The surface this binder covers is a long, mostly hydrophobic strip formed by two helices of a YbaB/EbfC family DNA-binding protein from Gordonia. The binder is a 67-residue helical minibinder. All structures and outcomes here are model predictions, and experiments might show something different.

Target sequence: MSVMDEVQRTAERQLDMLEDVQRKLGTLTVQETGDDGRVTVDVDVSGAMIGLRLSAGAGNGRPAALADAIVRTAVRAATRVFTERAEIMSEFVAQFTELTGESLEPDSESVRPTFREPETEGES

Starting binder: MVEEARRLFEEMLERGPTDESFLEVVSTVPGYILIALGRGEFDAARRMLELKIEYSPKAGEALRRNS

This is the structural model for those sequences.
């Protein structure tokens, strides 16, 4: 089993992991409730509201209270989805990095070229 | 970064790969991939993983022929 074979096999596993994490993130939605269950909000992985359901008595019949309940519920939903996204990515990156280490010796902290973009400072 | 990774693999093949030059390139590409992942650039990360899959057998063949 050559080093090239091991590197190729590891990359194939990492590609599968990437496809899986992309699918998991692409289907990640969070549902939150507010106003004692009368407001339900669904958000997607970007934090965008993709669903809103209201039941009888939402906001106690007051539009301002209802608007506030919707915003608060949406903020909680977005916070949760961002937290879940971060947990998924953290676990994925750890596993991805572990696979890379299995196929290679630990590298030194030697200086290697860092590609950096030029600053957009057009005045002289 | 995808084009830079491709350039690294192509240069390695043109110069005649060795175990050292191949490992040098493949140890650089994971860094590019992690940067792309940190930016949310999943397609770029995928492209770079595909490059590793594409070029590993080409490097192995070239190594065997160059002995």
């Amino acid at each position: 089993m050559s080093v090239m074979d091991e590197v190729q096999r590891t990359a194939e596993r990492q590609l599968d992991m990437l496809e899986d994490v992309q699918r998991k993130l692409g289907t990640l939605t969070v549902q939150e409730t507010g106003d004692d269950g009368r407001v339900t909000v669904d958000v997607d992985v970007s934090g965008a509201m993709i669903g809103l359901r209201l039941s009888a008595g939402a906001g106690n019949g007051r539009p301002a209270a209802l608007a506030d309940a919707i915003v608060r519920t949406a903020v909680r939903a977005a916070t949760r989805v961002f937290t879940e996204r971060a947990e998924i990515m953290s676990e994925f990156v750890a596993q991805f990095t572990e696979l890379t280490g299995e196929s290679l010796e630990p590298d030194s902290e030697s200086v290697r070229p860092t590609f950096r973009e030029p600053e957009t400072e057009g005045e002289s | 970064m995808v084009e830079e990774a491709r350039r690294l693999f192509e240069e390695m093949l043109e110069r005649g790969p060795t175990d050292e030059s191949f490992l040098e390139v493949v140890s650089t590409v994971p860094g590019y991939i992690l940067i792309a992942l940190g930016r949310g650039e999943f397609d770029a990360a995928r492209r770079m993983l595909e490059l590793k899959i594409e070029y590993s057998p080409k490097a192995g063949e070239a190594l065997r022929r160059n002995s």

At the start, the binder's second helix lies against target V3, M4 and V7 at one end and target F92 and F96 at the other. Its third helix follows the target from L25 back to M4. Each step makes one or more replacements in the binder and is compared with the running best, initially the starting design.

Step 1. Is I33Y+F42R better, worse or a tie?

Prediction: Far worse. Binder I33 rested on target F96, and F42 sat among target L18, Q22, L25 and M89. The variant has no reliable placement on the target. A charged arginine probably suits that greasy patch poorly, though the bulkier tyrosine may share the blame.

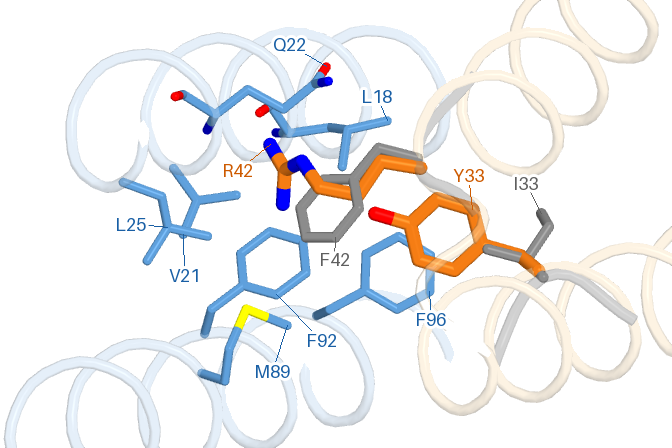
F42R and I33Y laid onto the earlier pose near target L18, M89 and F96, with old side chains gray, new ones orange and target residues blue. Only one of the repeated predictions is pictured each time, with dashes for its possible hydrogen bonds; a bond that most other predictions lack is treated as absent in the text.

Step 2. Will F42I+A45L+I53T let the binder engage the target more strongly?

Prediction: No, far less strongly. Again no dependable pose emerges. These third-helix replacements remove the ring at 42, add bulk beside target L18, and put a small polar threonine where isoleucine met target A11, E12 and L15. Their effects cannot be separated here.

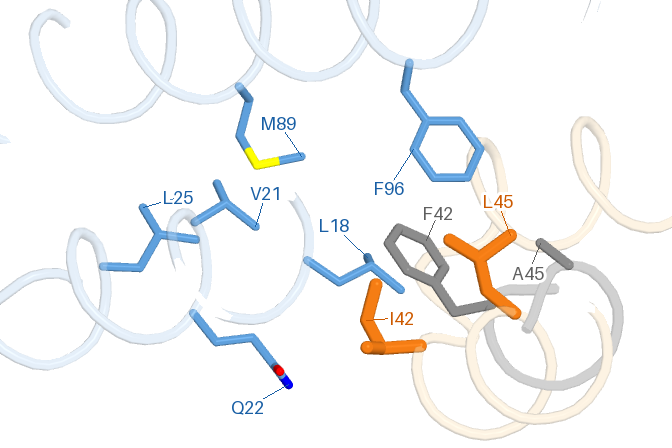
F42I and A45L beside target L18, Q22, L25 and M89.

Step 3. Is binding better after A45S, or not?

Prediction: Not better; essentially unchanged. Alanine only grazes target L18, and serine does the same. With so little contact, an added hydroxyl seems to matter little, and the binder keeps A45.

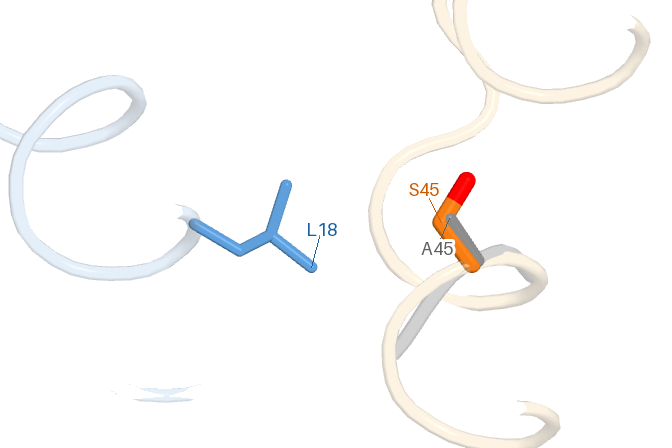
A45S next to target L18.

Step 4. Does F42I come out better, worse or tied?

Prediction: Worse, by a wide margin. Isoleucine still meets target L18 and Q22 but no longer reaches L25 or M89. Both side chains are hydrophobic, so this lone replacement suggests that the patch needs the length and broad face of phenylalanine.

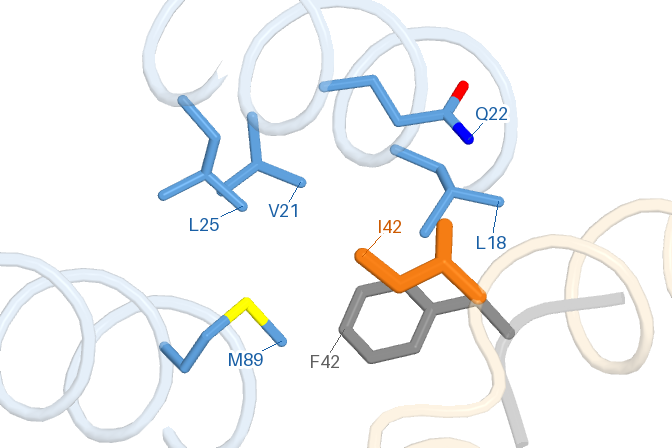
F42I among target L18, Q22, L25 and M89.

Step 5. Will L34F+L49A+G60S strengthen the binder's hold?

Prediction: No, it weakens greatly. Binder L34 lay against target F96, L49 spanned target A11, Q14, L15 and F96, and G60 skimmed target M4. The variant cannot be placed with confidence. Shrinking the central L49 plausibly leaves a hollow, but the other replacements may contribute.

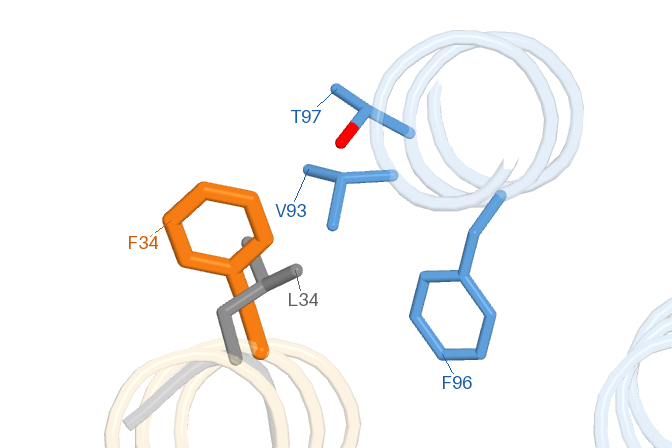
L34F laid onto the earlier pose near target V93, F96 and T97.

Step 6. Does binding improve with I53N?

Prediction: No. It is much worse. Isoleucine covered target A11, E12 and L15, and with asparagine no convincing pose remains. The two are similar in size, so the likely problem is a polar amide where the target offers mostly carbon to lean on.

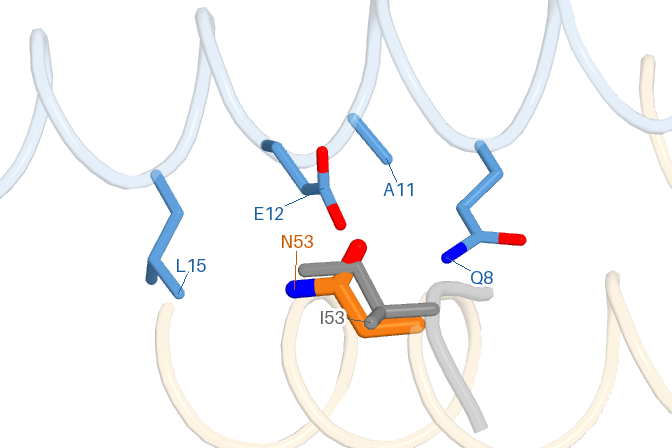
I53N laid onto the earlier pose beside target Q8, A11, E12 and L15.

Step 7. Which describes V26L+A45G+L49I: better, worse or a tie?

Prediction: Worse. Binder L26 keeps target V7 and adds L104, while G45 stays at the fringe of target L18. Binder I49 holds target A11, Q14 and L15 but loses F96. That broken link between the target's helices may outweigh the gains, which include a hydrogen bond from binder K52 to target Q14. Glycine could also destabilize the binder's helix.

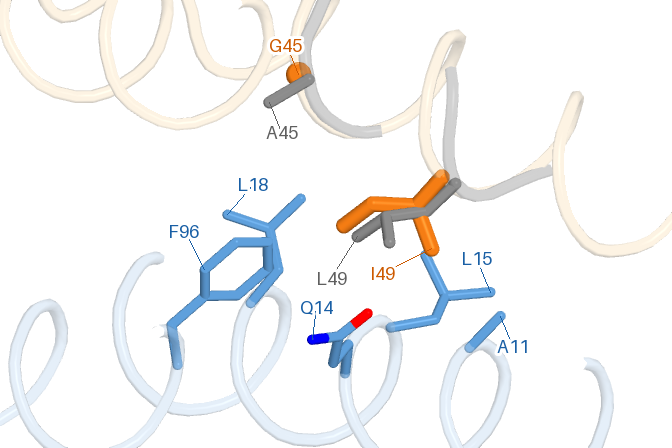
L49I and A45G with target A11, Q14, L15, L18 and F96.

Step 8. Will L23V+V26A+S56N make the binder grip more tightly?

Prediction: No, less tightly. The shorter side chains at 23 and 26 give up target V3 and V7, leaving A26 just brushing target L104. Serine 56 lightly touched target M4, V7 and Q8, and asparagine now hydrogen-bonds to Q8. The new polar contact apparently cannot repay the lost hydrophobic cover.

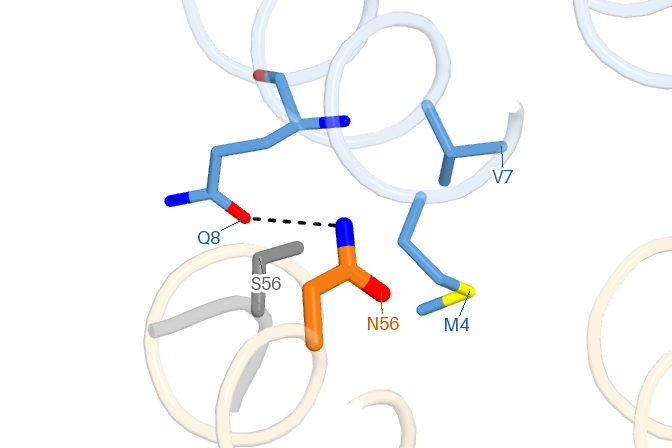
S56N near target M4, V7 and Q8.

Step 9. Is binding better after I33V?

Prediction: Better, yes. Valine rests on target F96 just as isoleucine did. Elsewhere, binder D19 and F22 pick up target V3 and binder P30 reaches F96, although F42 loses target M89. The smaller side chain may let the second helix settle more closely. This variant becomes the running best.

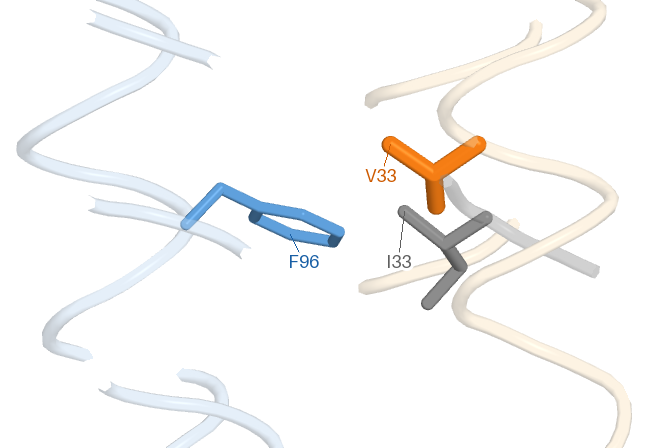
I33V against target F96.

Step 10. Better, worse or a tie for L23R+L34A+F42L?

Prediction: Far worse. Arginine 23 preserves the contact with target V3, but alanine 34 falls short of target F96, and leucine 42 keeps target L18 and Q22 while dropping L25. The loss at 42 echoes step 4, though here it is not the only suspect.

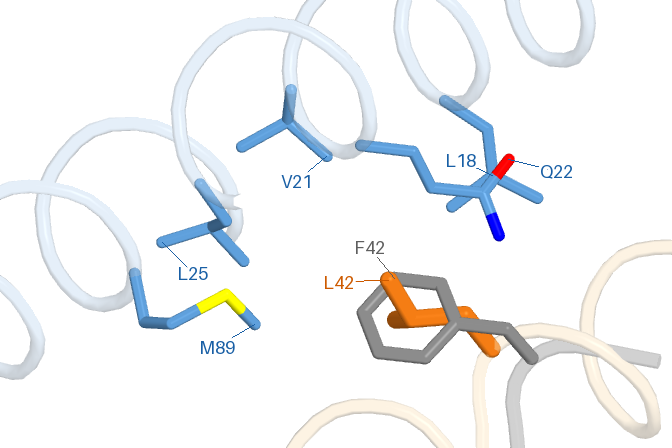
F42L among target L18, Q22, L25 and M89.

Step 11. Will P30R+L37F let the binder engage more strongly?

Prediction: Yes, more strongly. In the running best, L37 touched target L18, M89 and F92. Phenylalanine keeps these and adds V21 and V93, plausibly filling the groove between the target's helices more fully. Arginine 30 retains target F96 but gives up T100. The pose shifts, binder F42 regains target M89, and binder K52 forms a salt bridge with target E102. Both replacements carry forward, and neither can be credited alone.

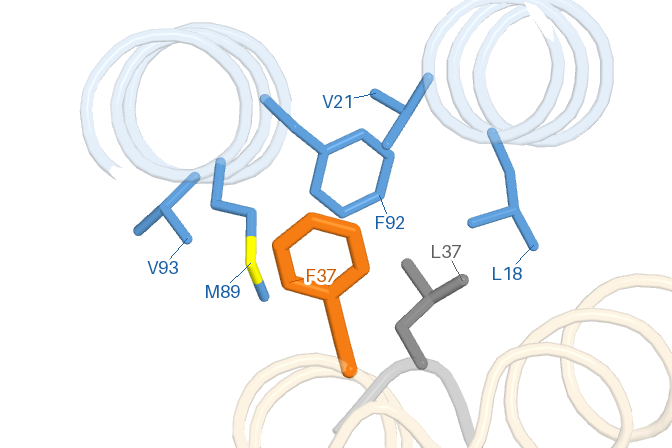
L37F with target L18, V21, M89, F92 and V93.

Step 12. Does L34W+F37W+A59L improve binding, or not?

Prediction: It does not. It is far worse. Binder L34 lay on target F96 and T97, F37 occupied the groove, and A59 met target M4. With all of them enlarged, the binder finds no trustworthy pose. Overcrowding is a reasonable guess, since tryptophan needs considerably more room.

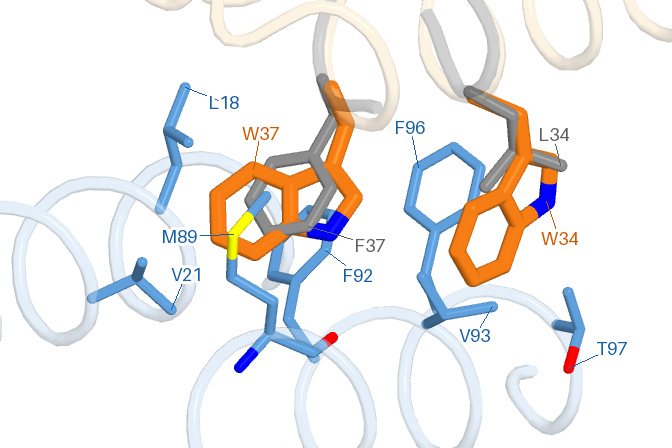
F37W and L34W laid onto the earlier pose near target L18, M89, F92 and F96.

Step 13. How does E24W+L34E rate: better, worse or tied?

Prediction: Much worse. Glutamate 24 hardly reached target L104, whereas tryptophan lies against target R112 and P113 in a shifted pose. Glutamate 34 keeps target F96 but loses T97. Placing a charge against that aromatic ring probably costs more than any peripheral contact returns.

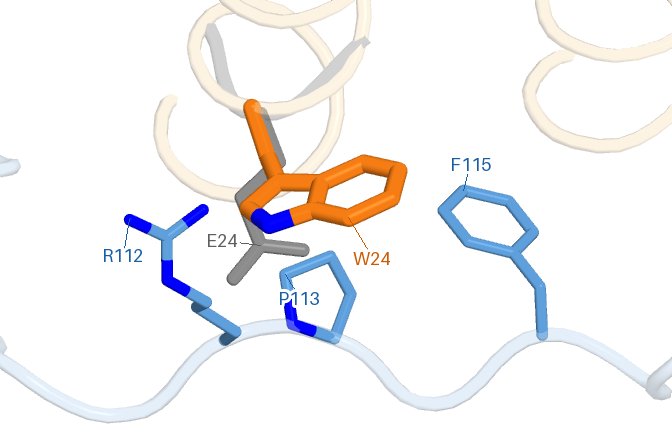
E24W near target R112, P113 and F115, with the old binder laid onto the new pose.

Step 14. Will L63I give a stronger hold on the target?

Prediction: No, about as strong. Either isomer touches target M4. Binder I53 gains target Q8 while A59 loses M4, which looks like an even trade. The running best keeps L63.

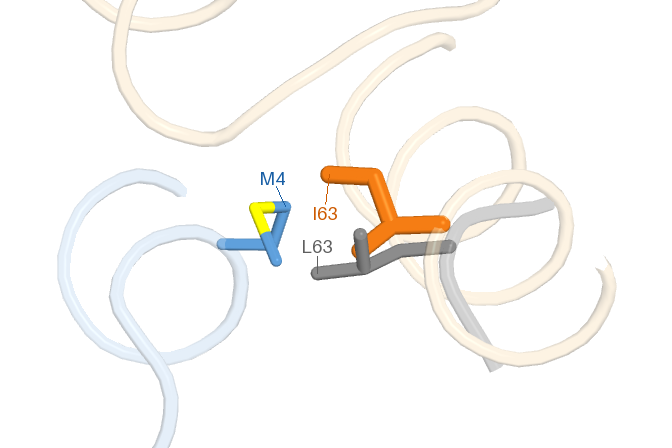
L63I beside target M4.

Step 15. Is binding better with A45V+K52I+L63A?

Prediction: Yes, better. Valine 45 sits against target L18, which alanine only skimmed. Isoleucine 52 keeps target A11 but forfeits the salt bridge to E102, and alanine 63 nearly lets go of target M4. The pose shifts, bringing binder R30 onto target T100 and F42 back onto L18. Extra hydrophobic surface along the middle of the third helix may explain the gain, though no replacement is isolated. All three join the running best.

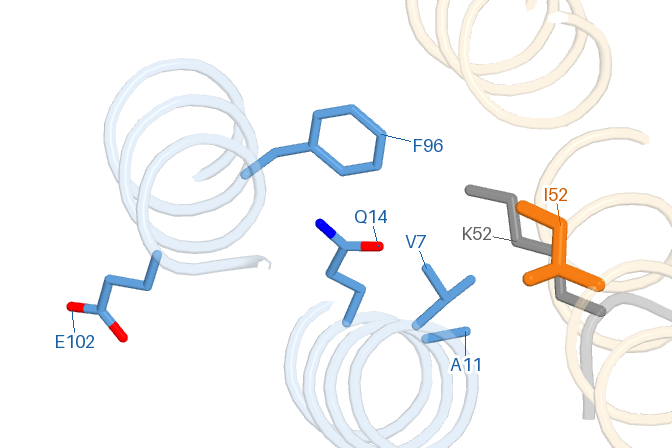
K52I with target V7, A11, Q14, F96 and E102.

Step 16. Is F37E+F42M better, worse or a tie?

Prediction: Worse. Glutamate 37 touches target V93 and F96 but abandons L18, V21, M89 and F92. Methionine 42 retains only target L18, losing Q22, L25 and M89. A charge and a flexible chain seem poor substitutes for rings in this groove.

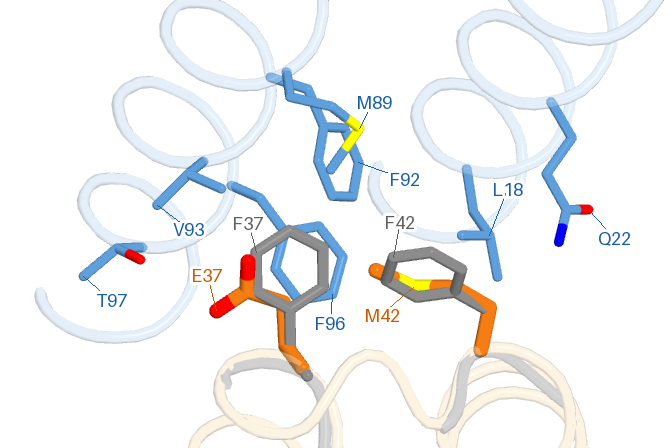
F37E and F42M near target L18, M89, V93 and F96, with the old binder laid onto the new pose.

Step 17. Will F37Y let the binder engage the target more strongly?

Prediction: No, less strongly. Tyrosine keeps all of phenylalanine's neighbors and adds a hydrogen bond to the backbone of target M89. However, the pose shifts and binder L34 loses target V93. Stripping water from the hydroxyl and making room for it may cost more than the bond is worth.

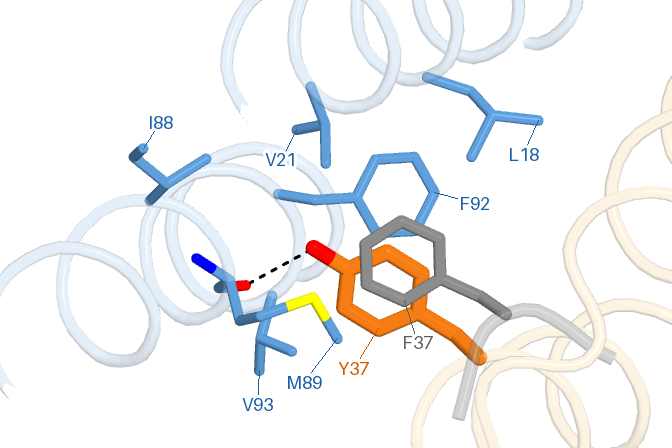
F37Y among target L18, V21, M89, F92 and V93.

Step 18. Is binding better after V33I, or not?

Prediction: Not better; about the same. The restored isoleucine leans on target F96 as valine does, and binder L49 gains target A11. Valine's advantage in step 9 seems to have depended on its surroundings, in a way the contacts do not explain. V33 stays.

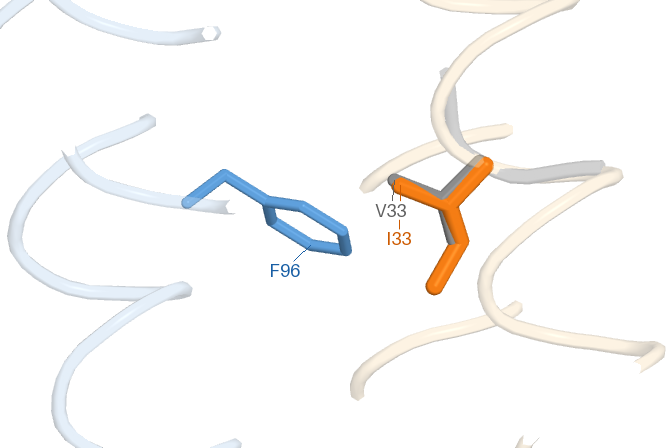
V33I against target F96.

Step 19. Where does V45L+A59I land: better, worse or tied?

Prediction: Worse. Positions 45 and 59 still meet target L18 and M4, respectively. Binder R46 gains target L18, but F37 loses it and F42 loses target M89. The added bulk may be wedging the rings away from their partners.

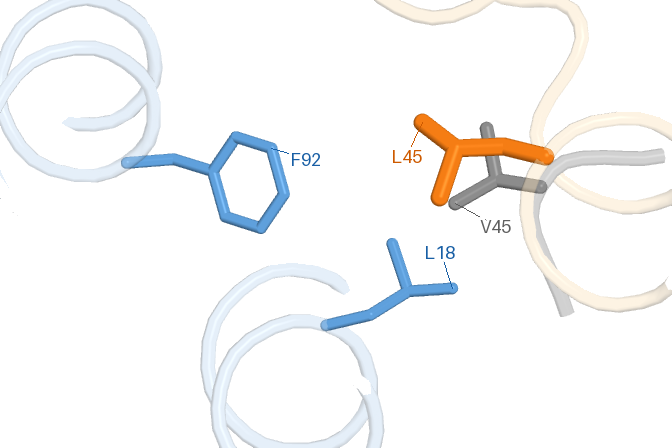
V45L beside target L18 and F92.

The best design overall comes from step 15. It carries P30R+I33V+L37F+A45V+K52I+L63A, has a confidently modelled interface, and is predicted to be far better than the start.

Final binder: MVEEARRLFEEMLERGPTDESFLEVVSTVRGYVLIAFGRGEFDAVRRMLELIIEYSPKAGEAARRNS

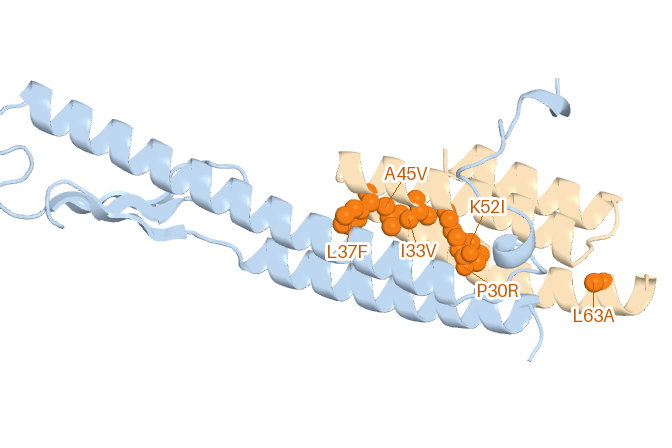
The final complex, with the target pale blue, the binder pale orange and side chains that differ from the start as orange spheres.

Against this target, the predictions favor phenylalanines at binder positions 37 and 42, together covering target L18, V21, Q22, L25, M89, F92 and V93. Around them they favor medium-sized aliphatic side chains: valine or isoleucine at 33 and leucine at 34 against target F96, leucine at 49 against L15, and isoleucine at 53 against A11. Valine at 45, isoleucine at 52 and arginine at 30 belong to successful combinations, though their separate worth is unknown. Binder F22, L23 and V26 cover the patch of target V3, M4 and V7, while position 63 appears tolerant.

The predictions disfavor giving up the ring at 42, adding a hydroxyl at 37, or making 53 polar. Combinations that put charge at 34, 37 or 42, trim the main hydrophobic contacts, or add large side chains at 34, 45 and 59 also fare poorly. On this surface, they favor a close hydrophobic fit over an extra hydrogen bond or salt bridge.